Fitting a helical minibinder to a Sandaracinus sensor protein

How do you cover a greasy patch when charges lie all around it? That is the problem posed by this site on a two-component hybrid sensor and regulator from Sandaracinus amylolyticus. Leucine, methionine and tryptophan sit on a helix among acidic side chains, beside a proline-bearing loop. A binder has to bury the nonpolar surface without stranding polar groups away from water.

The target, possibly one domain of the full protein: MQLEGITALVVDDHRDTLELAGMVLEWDGAHVLEAKSAEEALKLLDRNVVDVVVCDIYLPRLDGRAFVRELRRRHDQKREIPALAVSGDADPERVQLALDAGFDKFQAKPLDTDVLVEQVRRLVGR

The 81-residue starting binder: EEEEEEDEADGEEEEIEAEIEEVLEKIRELKEQYNEVVREAKEQGISEEEWQKYLLPFVKIYRRLQRRLFRLRLALRRLRR

Computed backbone of the complex, before any changes:
């Protein structure tokens, strides 16, 4: 399994989308932590080993860009955790804003298993 | 120590292993079907609300297959000690 031993944190405010992304990553061996908000995701980062973040750009209150800015402002090694932005909206300007905020890559929904797994593999250095 | 015929244990172990392979094949087929729906959804440009309706049933099927796989692997370990 291509992601065996990897812990992925998936962040999306829709339960159904969290379950779909989790299923896709688990098919290739990842352990998945789920968060329904940026605030919850930041708490999970504090308490867990996380190898990669997969985060929706559009979240309530603290959106995905604000989340990744908070991630990159950390004073520990977790600030370097690779972050993949996901969205149903592939507008190039919004994609660039996400990358400027600190995301490493972007993928449009719905998430294809082969594309998602390949991007995550590359991000974690496999 | 009690002597028992290992032929029945070997047969049970082989049956469990065959069921495991069957479940793994069903999971592989489910993944292929999921990706087909994803490709069609992207090609047609349907909304997120709409393609979720087509993709969410895969989660329930996958979870059922995972639970069966877990039970089968547990049973196999218990036969092997």
């Amino acid at each position: 399994m291509q992601l065996e031993g990897i812990t992925a944190l998936v962040v999306d405010d829709h339960r159904d989308t969290l379950e779909l992304a989790g299923m896709v990553l688990e098919w290739d061996g990842a352990h998945v932590l789920e968060a329904k908000s940026a605030e919850e995701a930041l708490k999970l980062l504090d308490r867990n080993v996380v190898d990669v973040v997969v985060c929706d750009i559009y979240l309530p209150r603290l959106d995905g860009r604000a989340f990744v800015r908070e991630l990159r402002r950390r004073h520990d090694q977790k600030r370097e955790i690779p972050a993949l932005a996901v969205s149903g909206d592939a507008d190039p300007e919004r994609v660039q804003l996400a990358l400027d905020a600190g995301f490493d890559k972007f993928q449009a929904k719905p998430l294809d298993t082969d594309v998602l797994v390949e991007q995550v593999r590359r991000l974690v250095g496999r | 120590e009690e002597e028992e015929e290992e032929d029945e244990a070997d047969g049970e172990e082989e049956e469990i292993e065959a069921e495991i392979e069957e479940v793994l094949e069903k999971i592989r087929e489910l993944k292929e079907q999921y990706n087909e729906v994803v490709r069609e959804a992207k090609e047609q440009g349907i909304s997120e609300e709409e393609w979720q309706k087509y993709l969410l049933p895969f989660v329930k099927i996958y979870r059922r297959l995972q639970r069966r796989l877990f039970r089968l692997r547990l049973a196999l370990r218990r036969l092997r000690r």

No binder here has been made or tested, so all structures and binding effects are predictions.

At the start, the binder's first helix runs from target Trp27 to the loop around target Pro110. Its second helix lies across target Leu20 and Met23. Each step mutates the best design so far, and mutation labels always refer to the binder.

Step 1. Introduced into the starting design, W51Y+V59L is predicted to preserve binding. The smaller ring at binder position 51 keeps target Pro110 but lets go of Lys109. Binder Leu59 holds target Glu19 and Met23 while losing Leu20. A new hydrogen bond from binder Tyr62 to target Glu26 may offset these losses. The starting design stays.

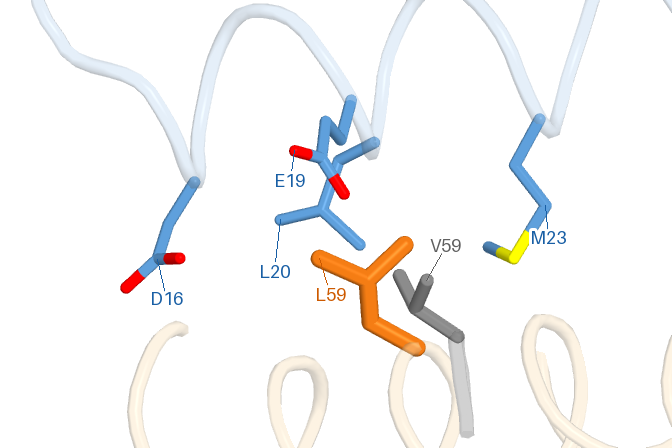
V59L beside target Asp16, Glu19, Leu20 and Met23, with the old side chain in gray, the new one in orange and target residues in blue. Here and below, any dashes link polar atoms that lie close in one sampled model; some don't hold up in repeat predictions, and the text doesn't count them.

Step 2. R39S+L55Y: no real change in predicted binding. Binder Arg39 only grazes target Asp112, so serine has little to lose. Tyrosine at 55 keeps target Leu20 and reaches Asp16, but binder Gln52 loses its hydrogen bond to target Thr17. The trade looks even, and neither mutation is kept.

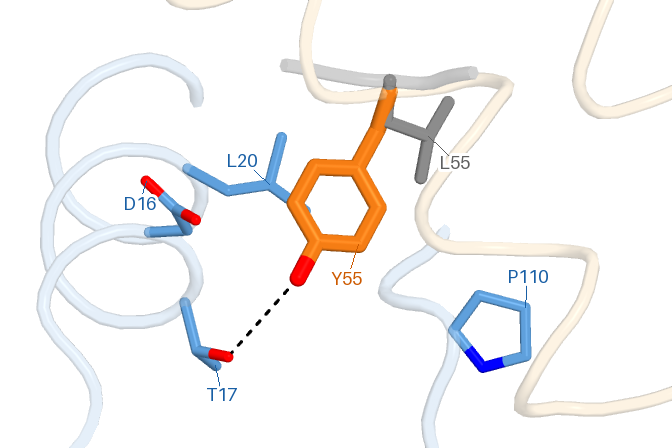
L55Y with target Asp16, Thr17, Leu20 and Pro110.

Step 3. With K42L+L55K in place, predicted binding is weaker than for the starting design. Binder Leu42 still touches target Pro110 but cannot donate lysine's hydrogen bond to its backbone. Binder Lys55 puts a charged side chain against greasy target Leu20. Either could be costly, and both are discarded.

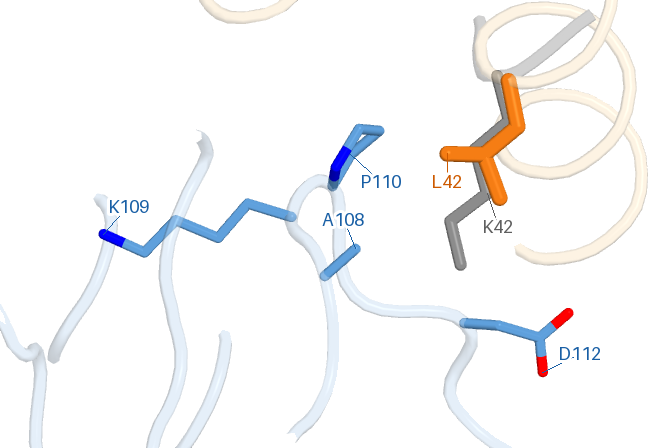
K42L with target Ala108, Lys109, Pro110 and Asp112.

Step 4. The Y34L+N35H+L55W mutations loosen predicted binding greatly, and the binder can no longer be placed reliably. In the starting design, binder Tyr34 hydrogen-bonds to the backbone of target Leu111, which leucine's side chain cannot do. Binder Asn35 bonds to both backbone and side chain of target Thr113. Disturbing these two while adding bulk at 55 is probably too much.

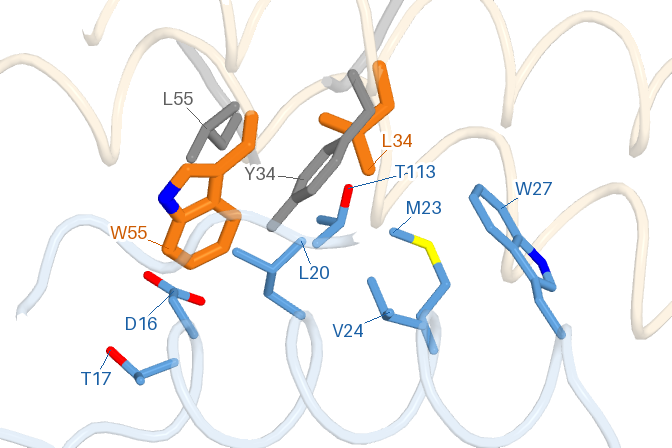
Y34L and L55W among target Asp16, Thr17, Leu20, Met23, Val24, Trp27 and Thr113.

Step 5. Y34E+V59P+Y62F: a far worse binder by prediction, with no dependable docked arrangement. Glutamate brings a charge to where binder Tyr34 lies against target Met23, Val24 and Trp27. Proline tends to disrupt helices, and 59 sits within the second one. Phenylalanine removes the hydroxyl at 62. The blame cannot be divided, and the starting design remains.

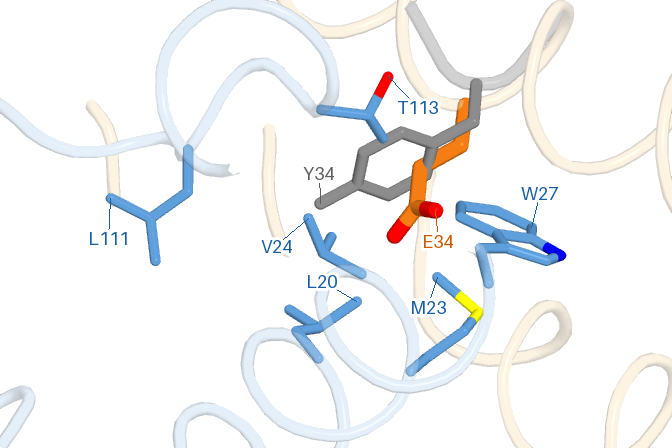
Y34E, laid onto the earlier design's pose, with target Leu20, Met23, Val24, Trp27, Leu111 and Thr113.

Step 6. With L30K+R81Q in place, binding is predicted to be stronger. Neither new residue makes steady contact, and position 30 gives up target Trp27. The interface rearranges instead: binder Ile27 takes up that tryptophan, binder Tyr34 leaves it, and binder Asn35 and Val38 gain target Asp112 and Leu111, respectively. The benefit may come from this reseating. This becomes the best design so far, with binder Tyr62 and Gln66 both against target Met23 and Trp27.

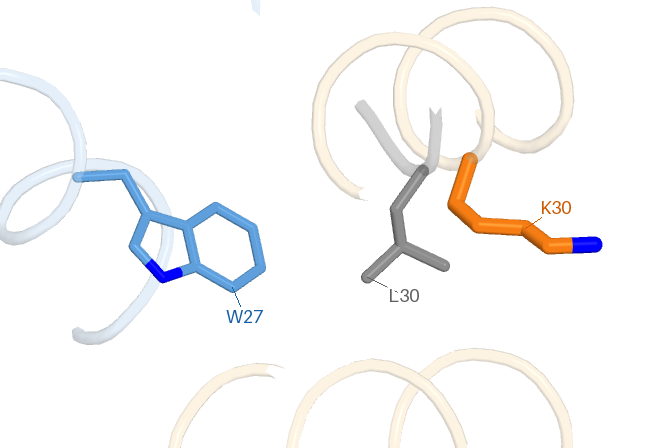
L30K next to target Trp27.

Step 7. Added to the best design so far, I27V+L55F weakens predicted binding. The shorter binder Val27 still meets target Trp27, while Phe55 adds target Leu20 to its contacts with Asp16 and Thr17. Elsewhere, binder Lys31 slips off target Trp27, though other contacts form. The contacts give no clear explanation, and the pair is dropped.

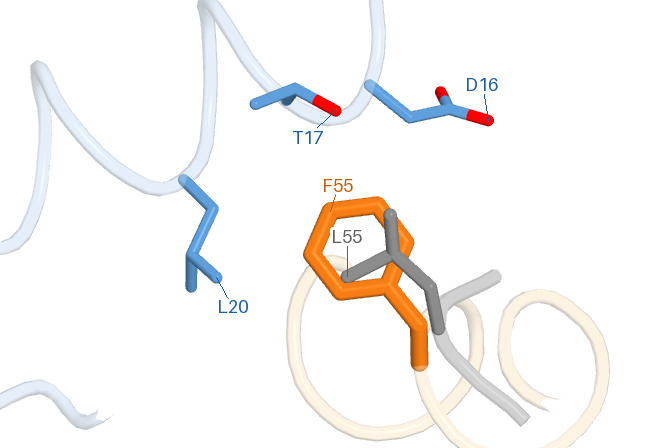
L55F with target Asp16, Thr17 and Leu20.

Step 8. Y62V+Q66Y: a much worse binder in the prediction. Binder Tyr62 spans target Leu20, Met23 and Trp27, and valine holds none of them. At 66, tyrosine keeps the nonpolar contacts but loses glutamine's hydrogen bonds to target Glu26 and Trp27. A ring at 66 apparently cannot make up for these losses.

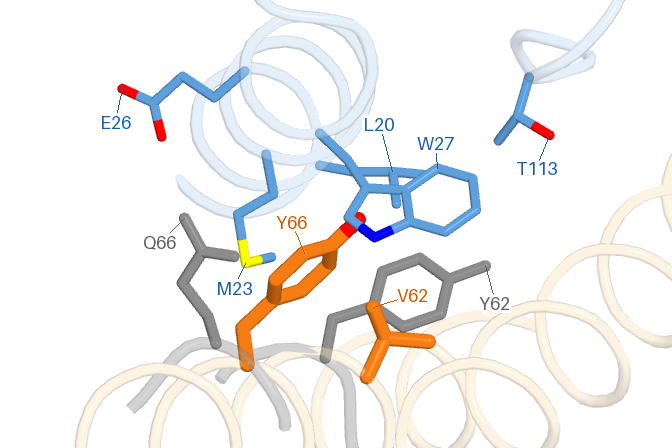
Q66Y and Y62V with target Leu20, Met23, Glu26, Trp27 and Thr113.

Step 9. With L55E+L69F in place, predicted binding is about the same as for the best design so far. Binder Glu55 hydrogen-bonds to target Thr17, and binder Phe69 reaches target Trp27. Against that, binder Tyr34 loses its bond to the target Leu111 backbone, and Lys31 leaves the tryptophan. Gains and losses seem to cancel, so the step 6 design stays.

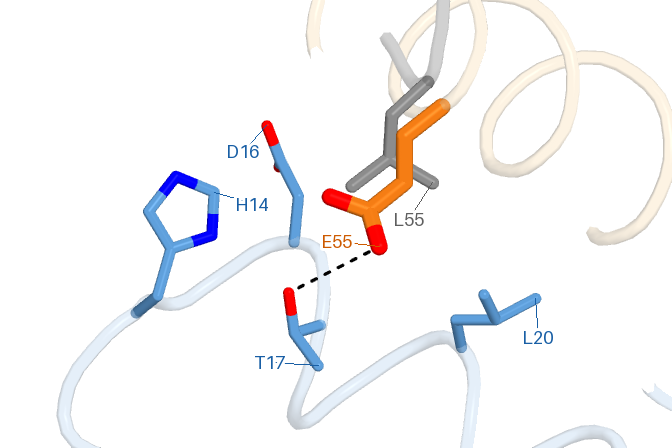
L55E with target His14, Asp16, Thr17 and Leu20.

Step 10. The I27V+L56I+Y62D mutations sharply loosen predicted binding. Contacts at binder positions 27 and 56 hardly change. Binder Asp62, however, loses target Leu20 and sets a carboxylate against Met23 and Trp27, while neighboring binder Gln66 loses its hydrogen bond to that tryptophan. Burying a charge on the greasy patch is the likeliest cost.

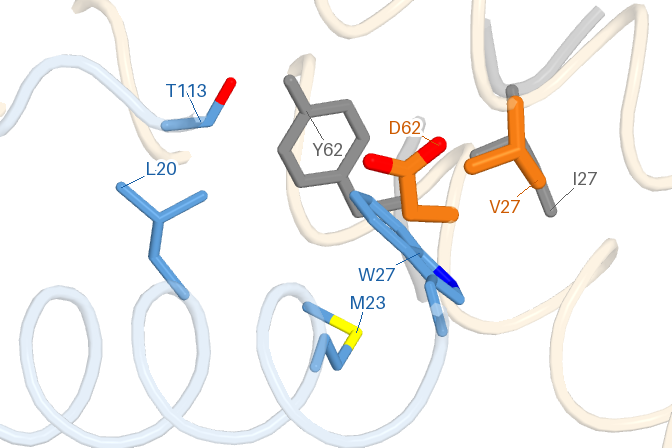
Y62D and I27V with target Leu20, Met23, Trp27 and Thr113.

Step 11. N35V+R63E: a far worse predicted binder, whose position on the target becomes uncertain. Valine cannot supply the side-chain hydrogen bonds that binder Asn35 makes with target Thr113. Glutamate at 63 replaces a salt bridge to target Glu19 with likely repulsion. Each helix thus gives up a polar anchor, and the pair is rejected.

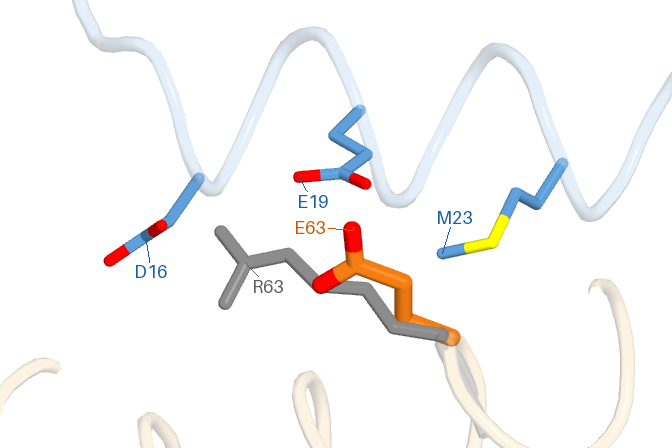
R63E, laid onto the earlier design's pose, near target Asp16, Glu19 and Met23.

Step 12. With K31W+R63V+Q66S in place, predicted binding is much weaker, and no trustworthy complex emerges. The mutations remove the charges that pair binder Lys31 with target Asp28 and binder Arg63 with target Glu19. Serine is also probably too short to bridge target Glu26 and Trp27 as binder Gln66 does. None of them is carried forward.

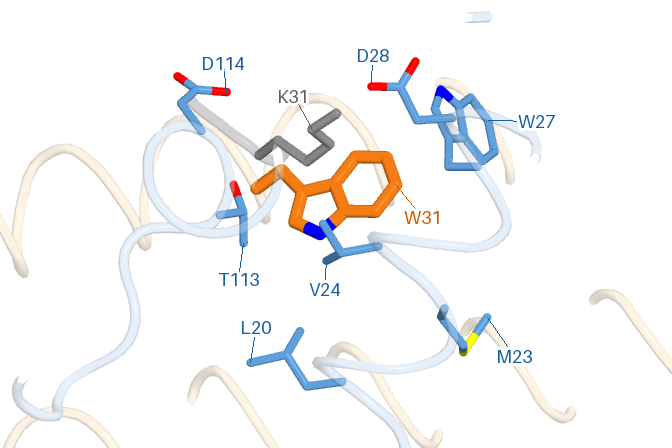
K31W with target Leu20, Met23, Val24, Trp27, Asp28, Thr113 and Asp114.

Step 13. Built into the best design so far, Y34H+E48A tightens predicted binding. Binder His34 does tyrosine's job with a smaller ring, touching target Leu20 and Thr113 and bonding to the Leu111 backbone. Binder Lys31 and Asn35 settle against target Thr113, and Asn35 gains a hydrogen bond to target Asp114. Alanine at 48 gives up only a glancing contact with target Gly88. The first helix may sit more snugly, and both mutations are kept.

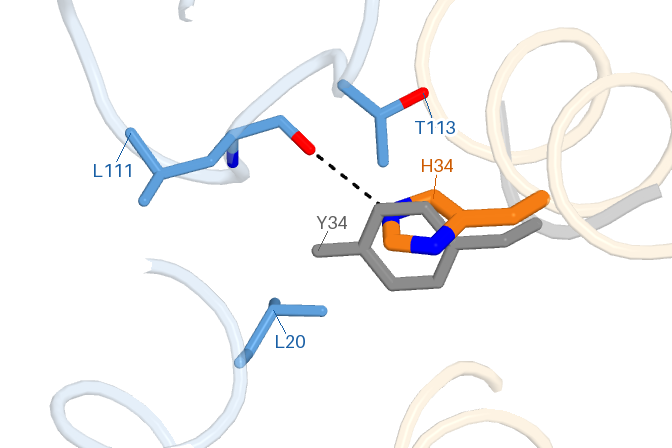
Y34H with target Leu20, Leu111 and Thr113.

Step 14. V38D+Y62H: a far worse binder by prediction, without a reliable placement. Aspartate puts a negative charge where binder Val38 nestles against target Pro110, Leu111 and the already acidic Asp112. Histidine at 62 offers a smaller, more polar ring to the greasy patch. Either could explain the loss, and the step 13 design stays.

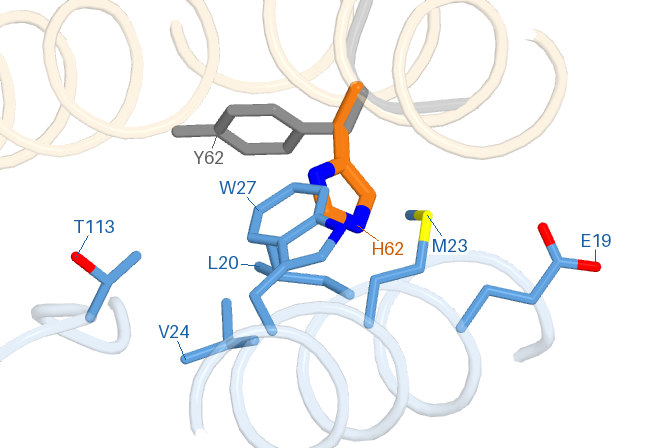
Y62H, laid onto the earlier design's pose, with target Glu19, Leu20, Met23, Val24, Trp27 and Thr113.

Step 15. With L56I+V59L+F70R in place, predicted binding is stronger than for the best design so far. Binder Phe70 has no steady partner, whereas arginine forms a salt bridge with target Glu26. Binder Leu59 adds target Leu20 to its Asp16 contact, and Ile56 still only brushes Asp16. The new charge pair is a plausible contributor, though its effect is not isolated. All three are carried forward.

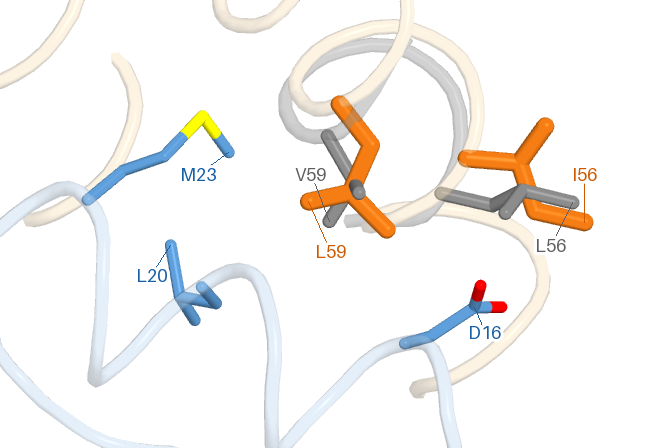
V59L and L56I with target Asp16, Leu20 and Met23.

Step 16. The Q52N+I56A+L59V mutations tighten predicted binding. All three shorten the side chain. Binder Asn52 trades a hydrogen bond to target Asp16 for contact with His14, Ala56 remains marginal, and the restored Val59 lets go of target Leu20. Binder Leu55 regains target Asp16. The contacts do not readily explain the gain, though smaller residues may let the helix settle. This is now the best design so far.

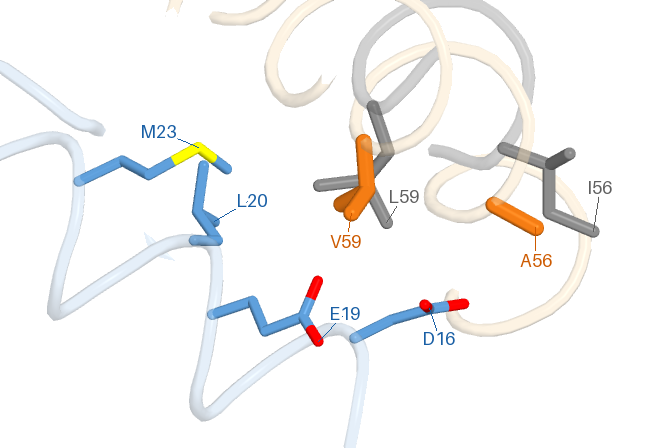
L59V and I56A with target Asp16, Glu19, Leu20 and Met23.

Step 17. K42R+R63K+Q66M: a much worse predicted binder, although every charge is conserved. Binder Arg42 bonds to the backbone of target Ala108 as well as Pro110. But Lys63 keeps only the salt bridge to target Glu19, where arginine also engages Asp16. Binder Met66 touches target Glu26 and Trp27 without hydrogen-bonding to either. These polar losses probably outweigh the gain, and the set is dropped.

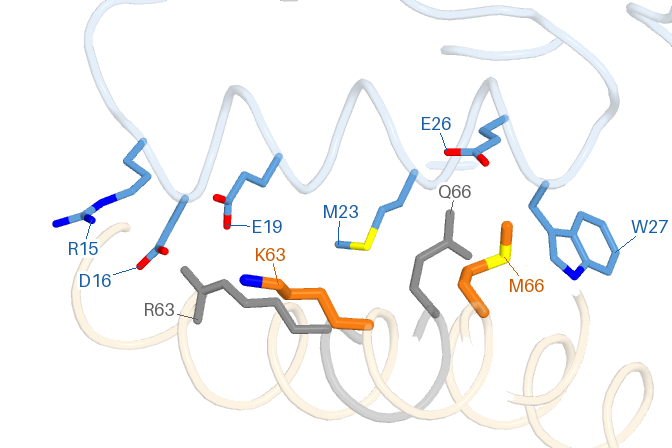
Q66M and R63K with target Arg15, Asp16, Glu19, Met23, Glu26 and Trp27.

Step 18. With I27M+Q66F in place, predicted binding is far weaker than for the best design so far. Binder Met27 still meets target Trp27, and Phe66 covers target Met23, Glu26 and Trp27. Yet glutamine's hydrogen bonds are gone, and binder Lys31 and Tyr62 both lose the tryptophan. The bulky ring may crowd them out while leaving polar groups unpaired.

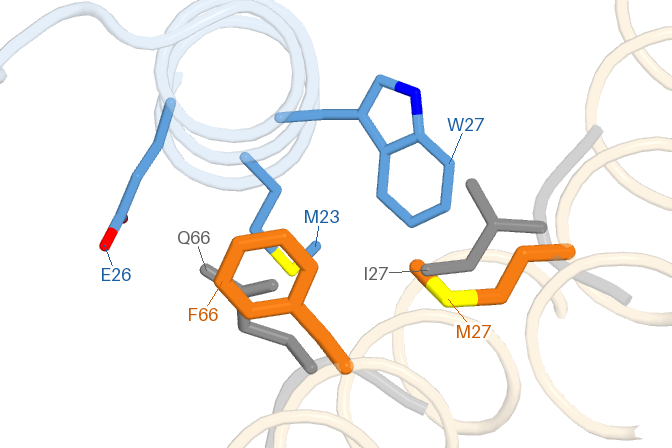
Q66F and I27M with target Met23, Glu26 and Trp27.

The best design overall comes from step 16. It carries L30K+Y34H+E48A+Q52N+L56A+F70R+R81Q, has a confidently modelled interface and is predicted to bind far better than the start.

Its sequence: EEEEEEDEADGEEEEIEAEIEEVLEKIREKKEQHNEVVREAKEQGISAEEWNKYLAPFVKIYRRLQRRLRRLRLALRRLRQ

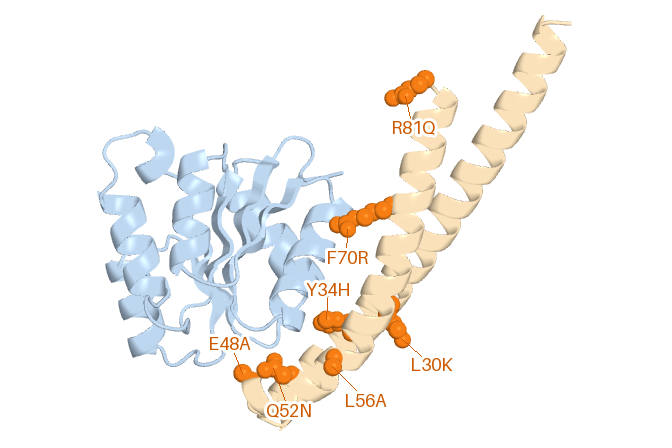
The final complex, with the target in pale blue, the binder in pale orange and side chains that differ from the start as orange spheres.

So what does this target want? Mutations always came in groups, so the lessons for single positions are inferences. On the second helix, the predictions favor tyrosine at binder position 62 to cover target Leu20, Met23 and Trp27, and glutamine at 66 to hydrogen-bond with target Glu26 and Trp27. Every variant replacing either fared far worse. They also favor arginine at 63 for target Asp16 and Glu19, and at 70 for target Glu26. Small side chains suffice at 52, 56 and 59.

On the first helix, the predictions favor binder Ile27 and Lys31 against target Trp27, and a ring that can hydrogen-bond at 34, with histidine in the best design. Binder Asn35 pairs with target Thr113, Val38 gives the target loop a compact nonpolar partner, and Lys42 bonds to the target Pro110 backbone.

The changes to avoid are acidic residues at binder positions 34, 38, 62 and 63, proline within the helix, and nonpolar replacements for the hydrogen-bonding side chains at 35, 42 and 66. In these predictions, extra greasy bulk is a poor trade for a well-placed polar group.